# Minibinder edits against a gamma-glutamyl-gamma-aminobutyrate hydrolase family protein

The target is a gamma-glutamyl-gamma-aminobutyrate hydrolase family protein from Chloroflexota.

Target sequence: MREGPLVAVPHWRAPTWERTKFYYDALEAGGARYLVVEGDELPDNVRGLLLTGGVDVDPRLYGETRGPLTDRPNRKRDAEELQLLRPALERDLPVLCICRGHELLNVALGGRLLQHIESNAHRWQEDGTSNWHDVAVDGSSHLSGVYGEGRTLRVNSRHHQGVTEESLAPSLRATARSSDGFVEAMESTDRRWVMGIQWHPERPEMHPDSLALFRAFGQVCE

Starting binder sequence: MTLIEKVKSLDKEELKSMTQREWKAKLNALAEEYDDDPYVDDVVDIAHDAYTAKEFLEAIEKKFS

Here is the predicted structure of the unmutated complex.
Amino acid sequence: MREGPLVAVPHWRAPTWERTKFYYDALEAGGARYLVVEGDELPDNVRGLLLTGGVDVDPRLYGETRGPLTDRPNRKRDAEELQLLRPALERDLPVLCICRGHELLNVALGGRLLQHIESNAHRWQEDGTSNWHDVAVDGSSHLSGVYGEGRTLRVNSRHHQGVTEESLAPSLRATARSSDGFVEAMESTDRRWVMGIQWHPERPEMHPDSLALFRAFGQVCE
Amino acid sequence: MTLIEKVKSLDKEELKSMTQREWKAKLNALAEEYDDDPYVDDVVDIAHDAYTAKEFLEAIEKKFS
Repeated sequence: MREGPLVAVPHWRAPTWERTKFYYDALEAGGARYLVVEGDELPDNVRGLLLTGGVDVDPRLYGETRGPLTDRPNRKRDAEELQLLRPALERDLPVLCICRGHELLNVALGGRLLQHIESNAHRWQEDGTSNWHDVAVDGSSHLSGVYGEGRTLRVNSRHHQGVTEESLAPSLRATARSSDGFVEAMESTDRRWVMGIQWHPERPEMHPDSLALFRAFGQVCE
Repeated sequence: MTLIEKVKSLDKEELKSMTQREWKAKLNALAEEYDDDPYVDDVVDIAHDAYTAKEFLEAIEKKFS
């Protein structure tokens, strides 16, 4: 049996196994294996990095004071994940960053975040279920290679912070946008394969269509 | 008093009667008060990830029983 490429995943995870398992199952469905990394050292033998969802990113990392609607950040997690991300980028490994990971990627590359989206359109619903909205897939990109150029995708949404065109890091370009102006997907302009996704493609509610993204990621990690 | 002792001392029925915004705001306020507590990050992560106060309380009990 041929083993898939090994993808690093930070040990920070949702307290419930079921939600953490969504990321692991999606990676495996895409043909990869995963290694849970304890601490801040990126192993030499990994072929990719996946950053997952979680608590708000510390605004001090992008030169701002914490606003009243920004939850207390996990500064240890921020530090550890940045220490994994930097060598992954230096080694030009494929990197996929989901939700919080999308936001941290932007900040790591010199961007900022809008600390609180005033509209309810992007955050989870009162009963804890995902909200849903459209994103427009732009141009020729890795994302459009998976879904098709000029496509509109219906995506789940579970976030209150966001990336805007004005806050986007200089070495990233937007590859999907919401109608209210948020960068819902972004890709590096100077690395082989680095992608941020603001929605949650790992969650079963996005299957089977989102599994194509994980297959593309698994393939580039080979 | 530790953060875990404080969380376990909360009125569980009152917490369960709050909206998601209310009980998560209460836990964030406790996290600010107990910023130096060794378990503050665990409590914040659990509160962030839980859908309901019941789920939060069960996760706290499971981890810190």

Every structure here is predicted, and every effect on binding is computed from those models rather than measured.

## Helices 3 and 4 along the target's Arg72 loop

Step 1 makes the edit V40Y in the binder's helix 4 and ranks lower than the starting design, which remains the incumbent. Val40 rests against the target's Arg72, whereas the tyrosine variant cannot be placed on the target with confidence. The ring may be too bulky here, though there is no reliable structure to check.

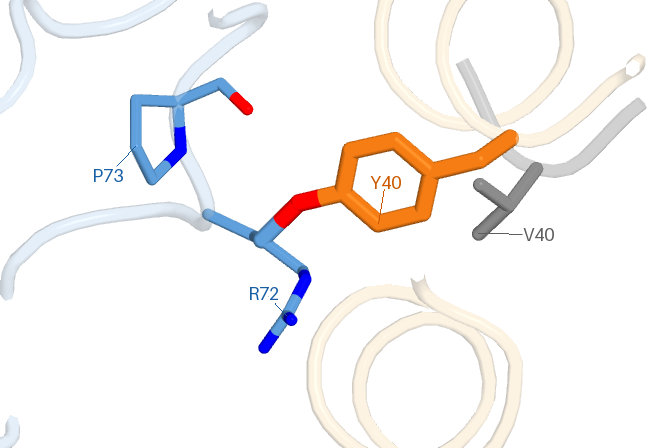
V40Y beside target Arg72 and Pro73, with the old side chain in gray, the new in orange and target residues in blue. Here and below, any dashes link polar atoms that lie close in one sampled model; only those that persist from model to model count as bonds in the text.

Step 2, D45T, is predicted to be deleterious. The binder's Asp45, also in helix 4, hydrogen-bonds to the target's Asn74; with threonine, the modelled complex becomes uncertain. Threonine removes the charge and branches close to the backbone, which helices tend to disfavor, so either property could matter.

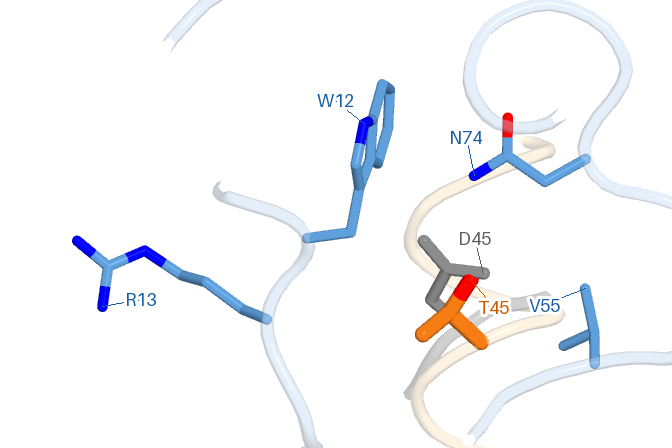
D45T with target Trp12, Arg13, Val55 and Asn74.

Step 3, E32D+D41L, comes out ahead in the prediction and becomes the incumbent. In helix 3, the shorter Asp32 keeps the salt bridge to the target's Arg66. In helix 4, Leu41 gives up the aspartate's salt bridge to target Arg72 but still lies against Asn74.

The binder also shifts. Its Arg21 now meets target Leu69 and pairs with Glu118, while its Asn28 trades a hydrogen bond to target Asp71 for one to the backbone of Pro68. Binder Gln20 loses its hydrogen bond to target Trp124, and Val40 leaves target Arg72. The new seating may explain the gain, but neither edit can be credited alone.

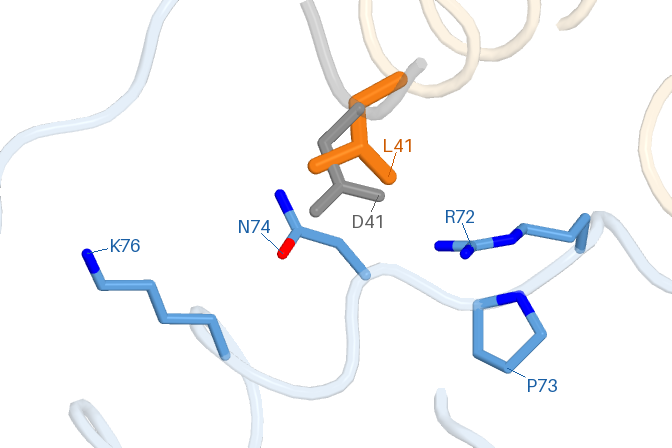
D41L near target Arg72, Pro73, Asn74 and Lys76.

Step 4, D45E, ranks higher and is carried forward. In the incumbent, Asp45 merely leans on the target's Val55. Glutamate, longer by a methylene, keeps that contact, reaches target Arg13, hydrogen-bonds to Trp12 and forms a salt bridge with Arg77. Delivering the charge to these partners appears to outweigh the loss of binder Asn28's hydrogen bond to the target's Thr70 backbone and of binder Val44's contact with Arg72.

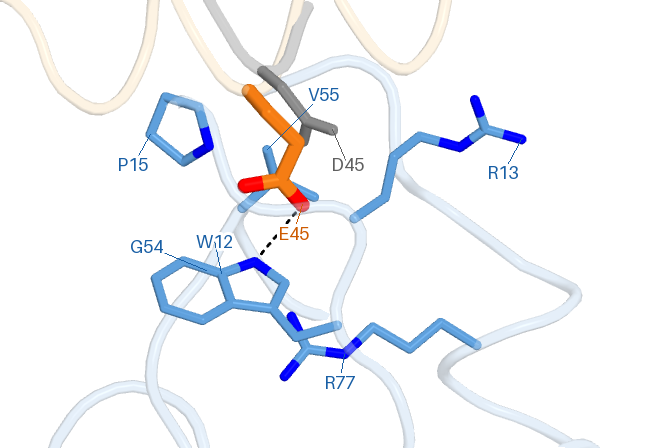
D45E among target Trp12, Arg13, Val55 and Arg77.

Step 5, V40K+K63L, falls far behind in the prediction, and both edits are dropped. Beforehand, Val40 sits against target Arg72, and Lys63 in helix 5 only grazes target Ala14. Afterward, no dependable binding arrangement emerges. Repulsion between the new lysine and Arg72 is plausible, but the leucine's part cannot be separated out.

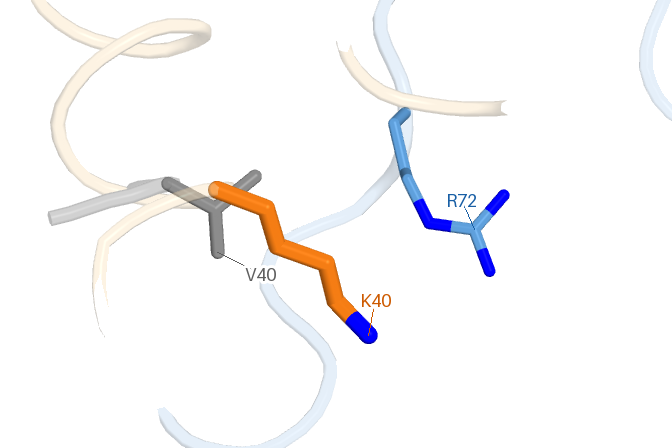
V40K next to target Arg72.

Step 6, N28Q in helix 3, is predicted to be strongly harmful. Asn28 hydrogen-bonds to the target's backbone at Pro68; glutamine bonds instead to the backbone at Arg72 and touches Asp71. Over in helix 4, Asp42 loses its salt bridge to target Arg13, Val44 its contact with target Val55, and Glu45 its hydrogen bond to target Trp12. The longer amide seems to find its new partner at that helix's expense.

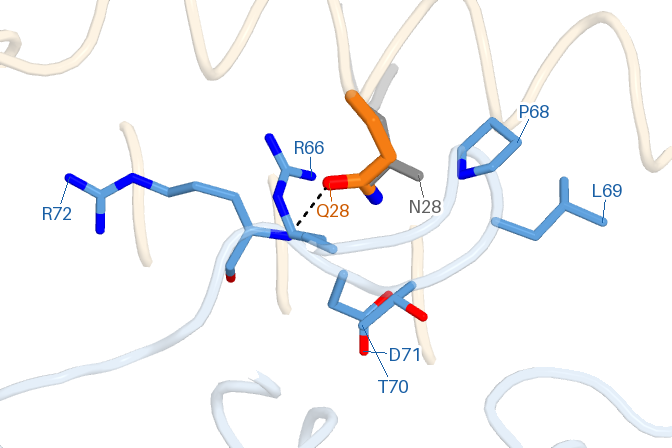
N28Q along target Pro68, Leu69, Thr70, Asp71 and Arg72.

## The binder's loop and the target's Trp124 region

Step 7, I46F+A50S, ranks lower. Phenylalanine at binder position 46 contacts the target's Pro15, as isoleucine does. In the following loop, Ala50's backbone hydrogen bond to target Trp124 gives way to a faint touch from serine, while binder Val44 gains contact with target Arg72. Either the larger ring or the altered loop could be responsible.

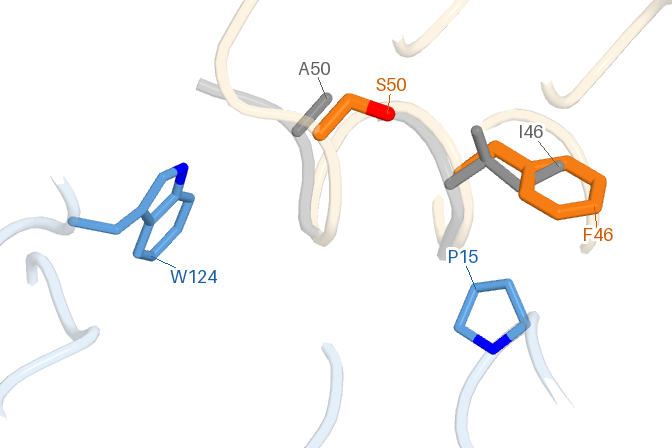
I46F+A50S with target Pro15 and Trp124.

Step 8, E55I in helix 5, is predicted to be beneficial and joins the incumbent. Glu55 hardly reaches the target's Gly128, whereas isoleucine settles against Asp127. Binder Asp49 also gains a backbone hydrogen bond to target Trp124 and a salt bridge with Arg158. Removing a negative charge near the target's acidic Glu126 and Asp127 may let this part of the binder approach more closely.

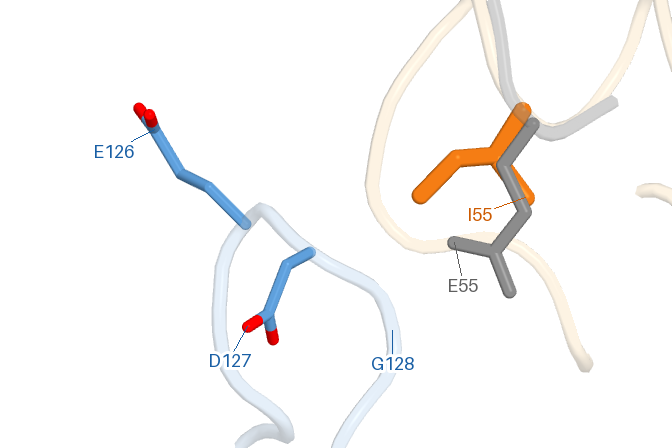
E55I facing target Glu126, Asp127 and Gly128.

With Y51L, step 9 comes out behind in the prediction. Tyr51, in the binder's loop, lies along the target from Arg123 through Glu126. Leucine keeps most of that stretch, exchanging Arg123 for Gly128, but binder Ile55 parts from target Asp127. A smaller hydrophobic group appears to be an incomplete substitute for the broad ring.

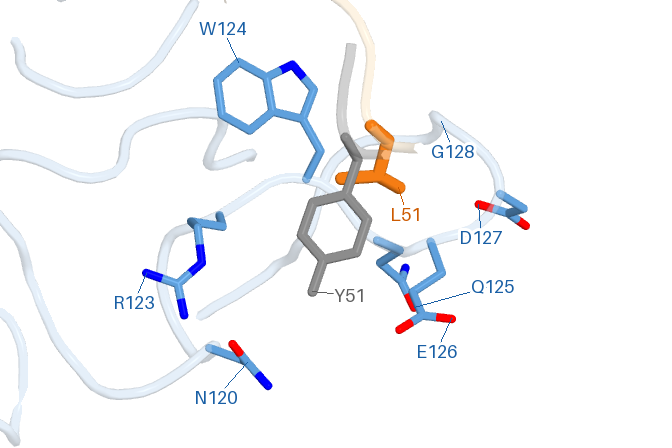
Y51L against the target stretch from Arg123 to Gly128.

## Position 45 and the loop after helix 4

Step 10, E45Q, is predicted to be harmful. Glutamine has glutamate's length without its charge. It touches the target's Pro15 and Val55 but lacks Glu45's salt bridge to Arg77 and hydrogen bonds to Trp12 and the Val55 backbone. Binder Leu41 and Asp42 also stop packing against target Arg13, and Ile46 against Pro15, suggesting that the carboxylate helps seat the whole helix.

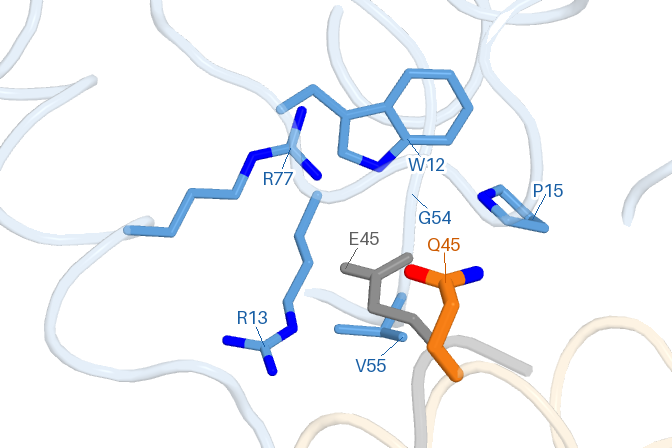
E45Q with target Trp12, Pro15, Val55 and Arg77.

E45H, in step 11, also ranks lower. Histidine likewise rests on target Pro15 and Val55 without reproducing glutamate's polar bonds. Binder Asp35 gains a salt bridge to target Arg75 and His48 gains contact with target Trp124, but helix 4 sheds packing against the target's Arg13 and Val55. A mostly neutral ring is presumably a poor partner for Arg77.

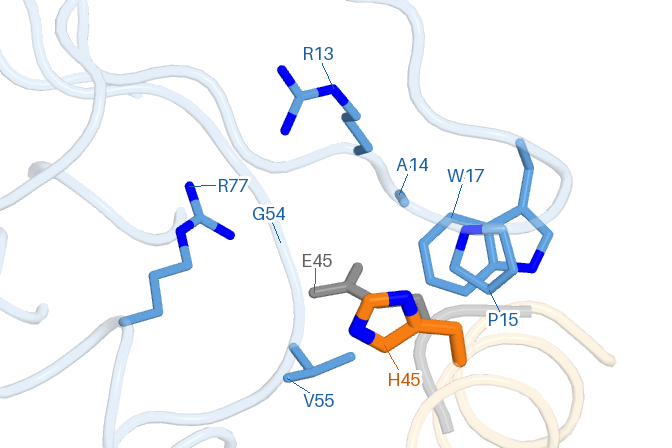
E45H near target Arg13, Pro15, Val55 and Arg77.

Step 12, A50F, is predicted to be neutral, so the incumbent keeps alanine. Ala50 only brushes the target's Trp124, and phenylalanine is similarly loose against Arg19. Contacts appear elsewhere, including a hydrogen bond from binder Lys63 to the target's Pro15 backbone, with no clear benefit. This side chain probably has room to grow but little to grip.

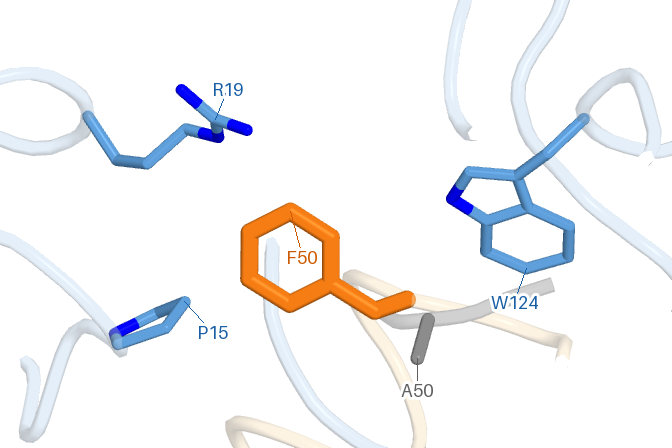
A50F with target Pro15, Arg19 and Trp124.

Step 13, Y51D, ranks far lower. Aspartate abandons tyrosine's contacts along target Arg123 to Glu126, forming salt bridges with Arg19 and Arg158 and touching Gly128. Binder Asp49 loses its backbone hydrogen bond to target Trp124, and Leu41 and Glu45 lose contact with target Arg13. New salt bridges apparently cannot repay the packing they displace.

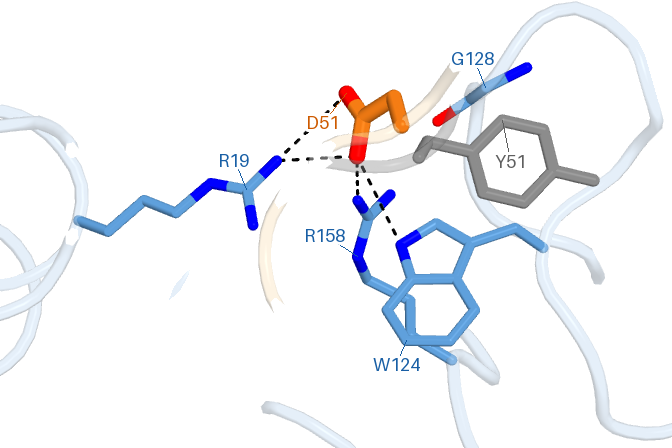
Y51D with target Arg19, Trp124, Gly128 and Arg158, the old binder overlaid on the new pose.

Step 14, Y51Q, is predicted to be strongly deleterious. Of tyrosine's target partners, glutamine retains only Trp124 and Glu126, and helix 4 loses packing against target Arg13 and Val55. Both polar replacements cost more than leucine does, which suggests that position 51 needs nonpolar surface, preferably a flat ring.

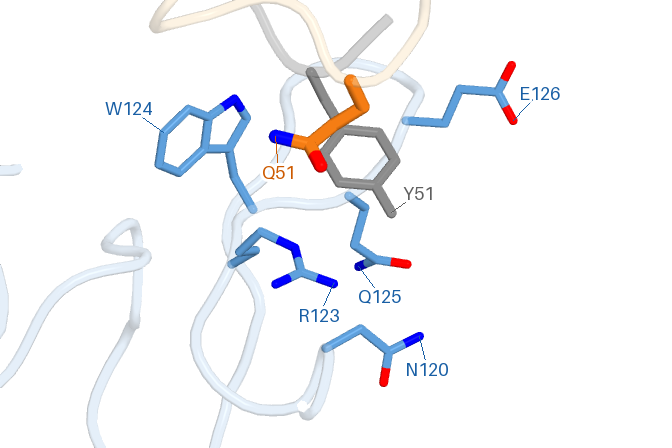
Y51Q beside target Arg123, Trp124, Gln125 and Glu126.

## Along the face of helix 4

In step 15, V40D comes out far behind in the prediction. Val40 now just skims the target's Arg72, and although aspartate could in principle pair with arginine, it makes no lasting target contact. The binder moves: Ala31 gains a backbone hydrogen bond to Arg72, while Leu41, Asp42 and Val44 lose packing against target Asn74, Arg13 and Val55, respectively. Valine may matter more for positioning the helix than for touching the target.

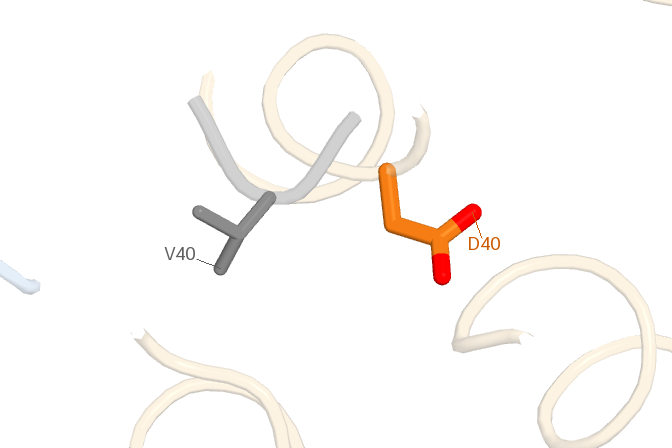
V40D with the old binder overlaid on the new pose and no target residue near enough to draw.

Step 16, E45N, ranks below the incumbent. Asparagine, shorter and uncharged, replaces glutamate's network with a hydrogen bond to the target's Arg13 backbone. Neighboring binder residues again lose packing against target Arg13 and Pro15. Together, the variants at position 45 point to a need for both reach and negative charge.

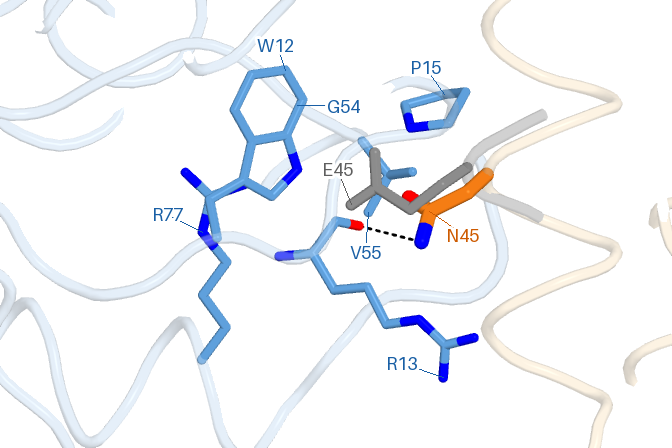
E45N among target Trp12, Arg13, Val55 and Arg77.

Step 17, L41D+D49A, is predicted to be very harmful. Asp41 recovers its salt bridge to target Arg72 but forfeits leucine's contacts with Arg13 and Asn74. Ala49 still touches target Pro15, without the aspartate's salt bridges to Arg19 and Arg158 or its backbone hydrogen bond to Trp124. Losses at either position could explain the drop, and this step does not separate them.

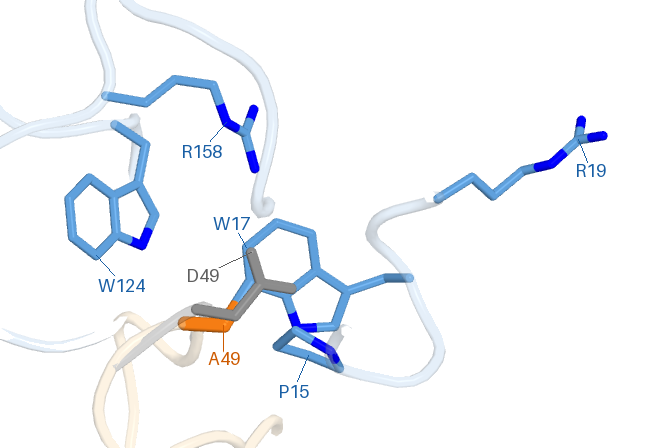
D49A with target Pro15, Arg19, Trp124 and Arg158.

Step 18, H48F+I55M, ranks much lower. Phenylalanine preserves His48's packing against target Gly54 and Val55 and adds Trp124, but cannot make its hydrogen bonds to the Gly54 backbone and Asp71. Met55 keeps contact with target Asp127 and extends to Gly128, while binder Tyr51 loses target Gln125. The missing hydrogen bonds are a likely cause, though methionine may contribute.

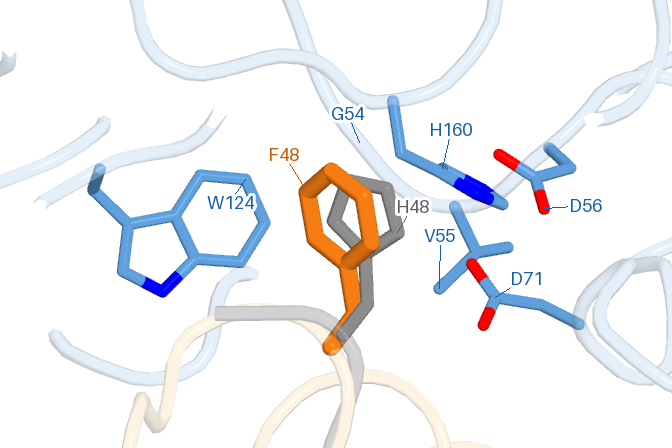
H48F among target Gly54, Val55, Asp71 and Trp124.

## The interface as a whole

The best design carries E32D+D41L+D45E+E55I. It ranks far higher than the start, and its interface is predicted with confidence.

Final binder sequence: MTLIEKVKSLDKEELKSMTQREWKAKLNALADEYDDDPYVLDVVEIAHDAYTAKIFLEAIEKKFS

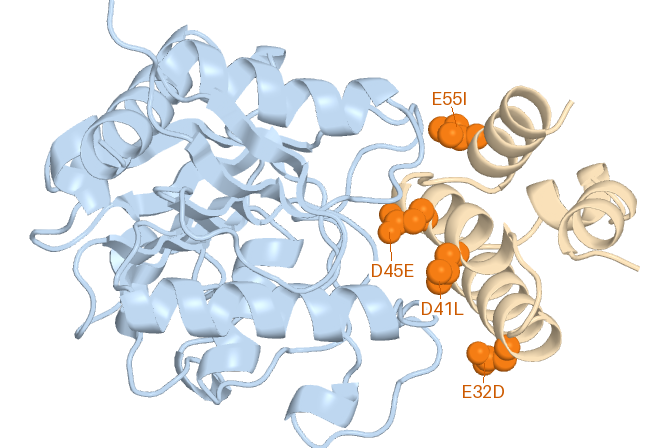
The final complex, with the target in pale blue, the binder in pale orange and side chains that differ from the start as orange spheres.

The predictions favor an interface built on helix 4 and the loop after it. The clearest preferences are a long acidic side chain at position 45, reaching target Trp12 and Arg77, and tyrosine at 51, lying along Arg123 to Glu126. They also favor compact, nonpolar valine at 40 and asparagine at 28, bonded to the target's backbone. At 55, isoleucine outranks glutamate beside target Asp127.

Paired edits give less direct support to leucine at 41, a hydrogen-bonding histidine at 48, and aspartate at 49 for target Arg19 and Arg158. Either acid at 32 reaches target Arg66, and position 50 tolerates phenylalanine.

The predictions argue against bulk or charge at 40, a longer amide at 28, a shorter or neutral side chain at 45, and smaller, especially polar, residues at 51. A new salt bridge or hydrogen bond tends not to pay when it disturbs helix 4's modelled fit against the target's Arg13 and Val55.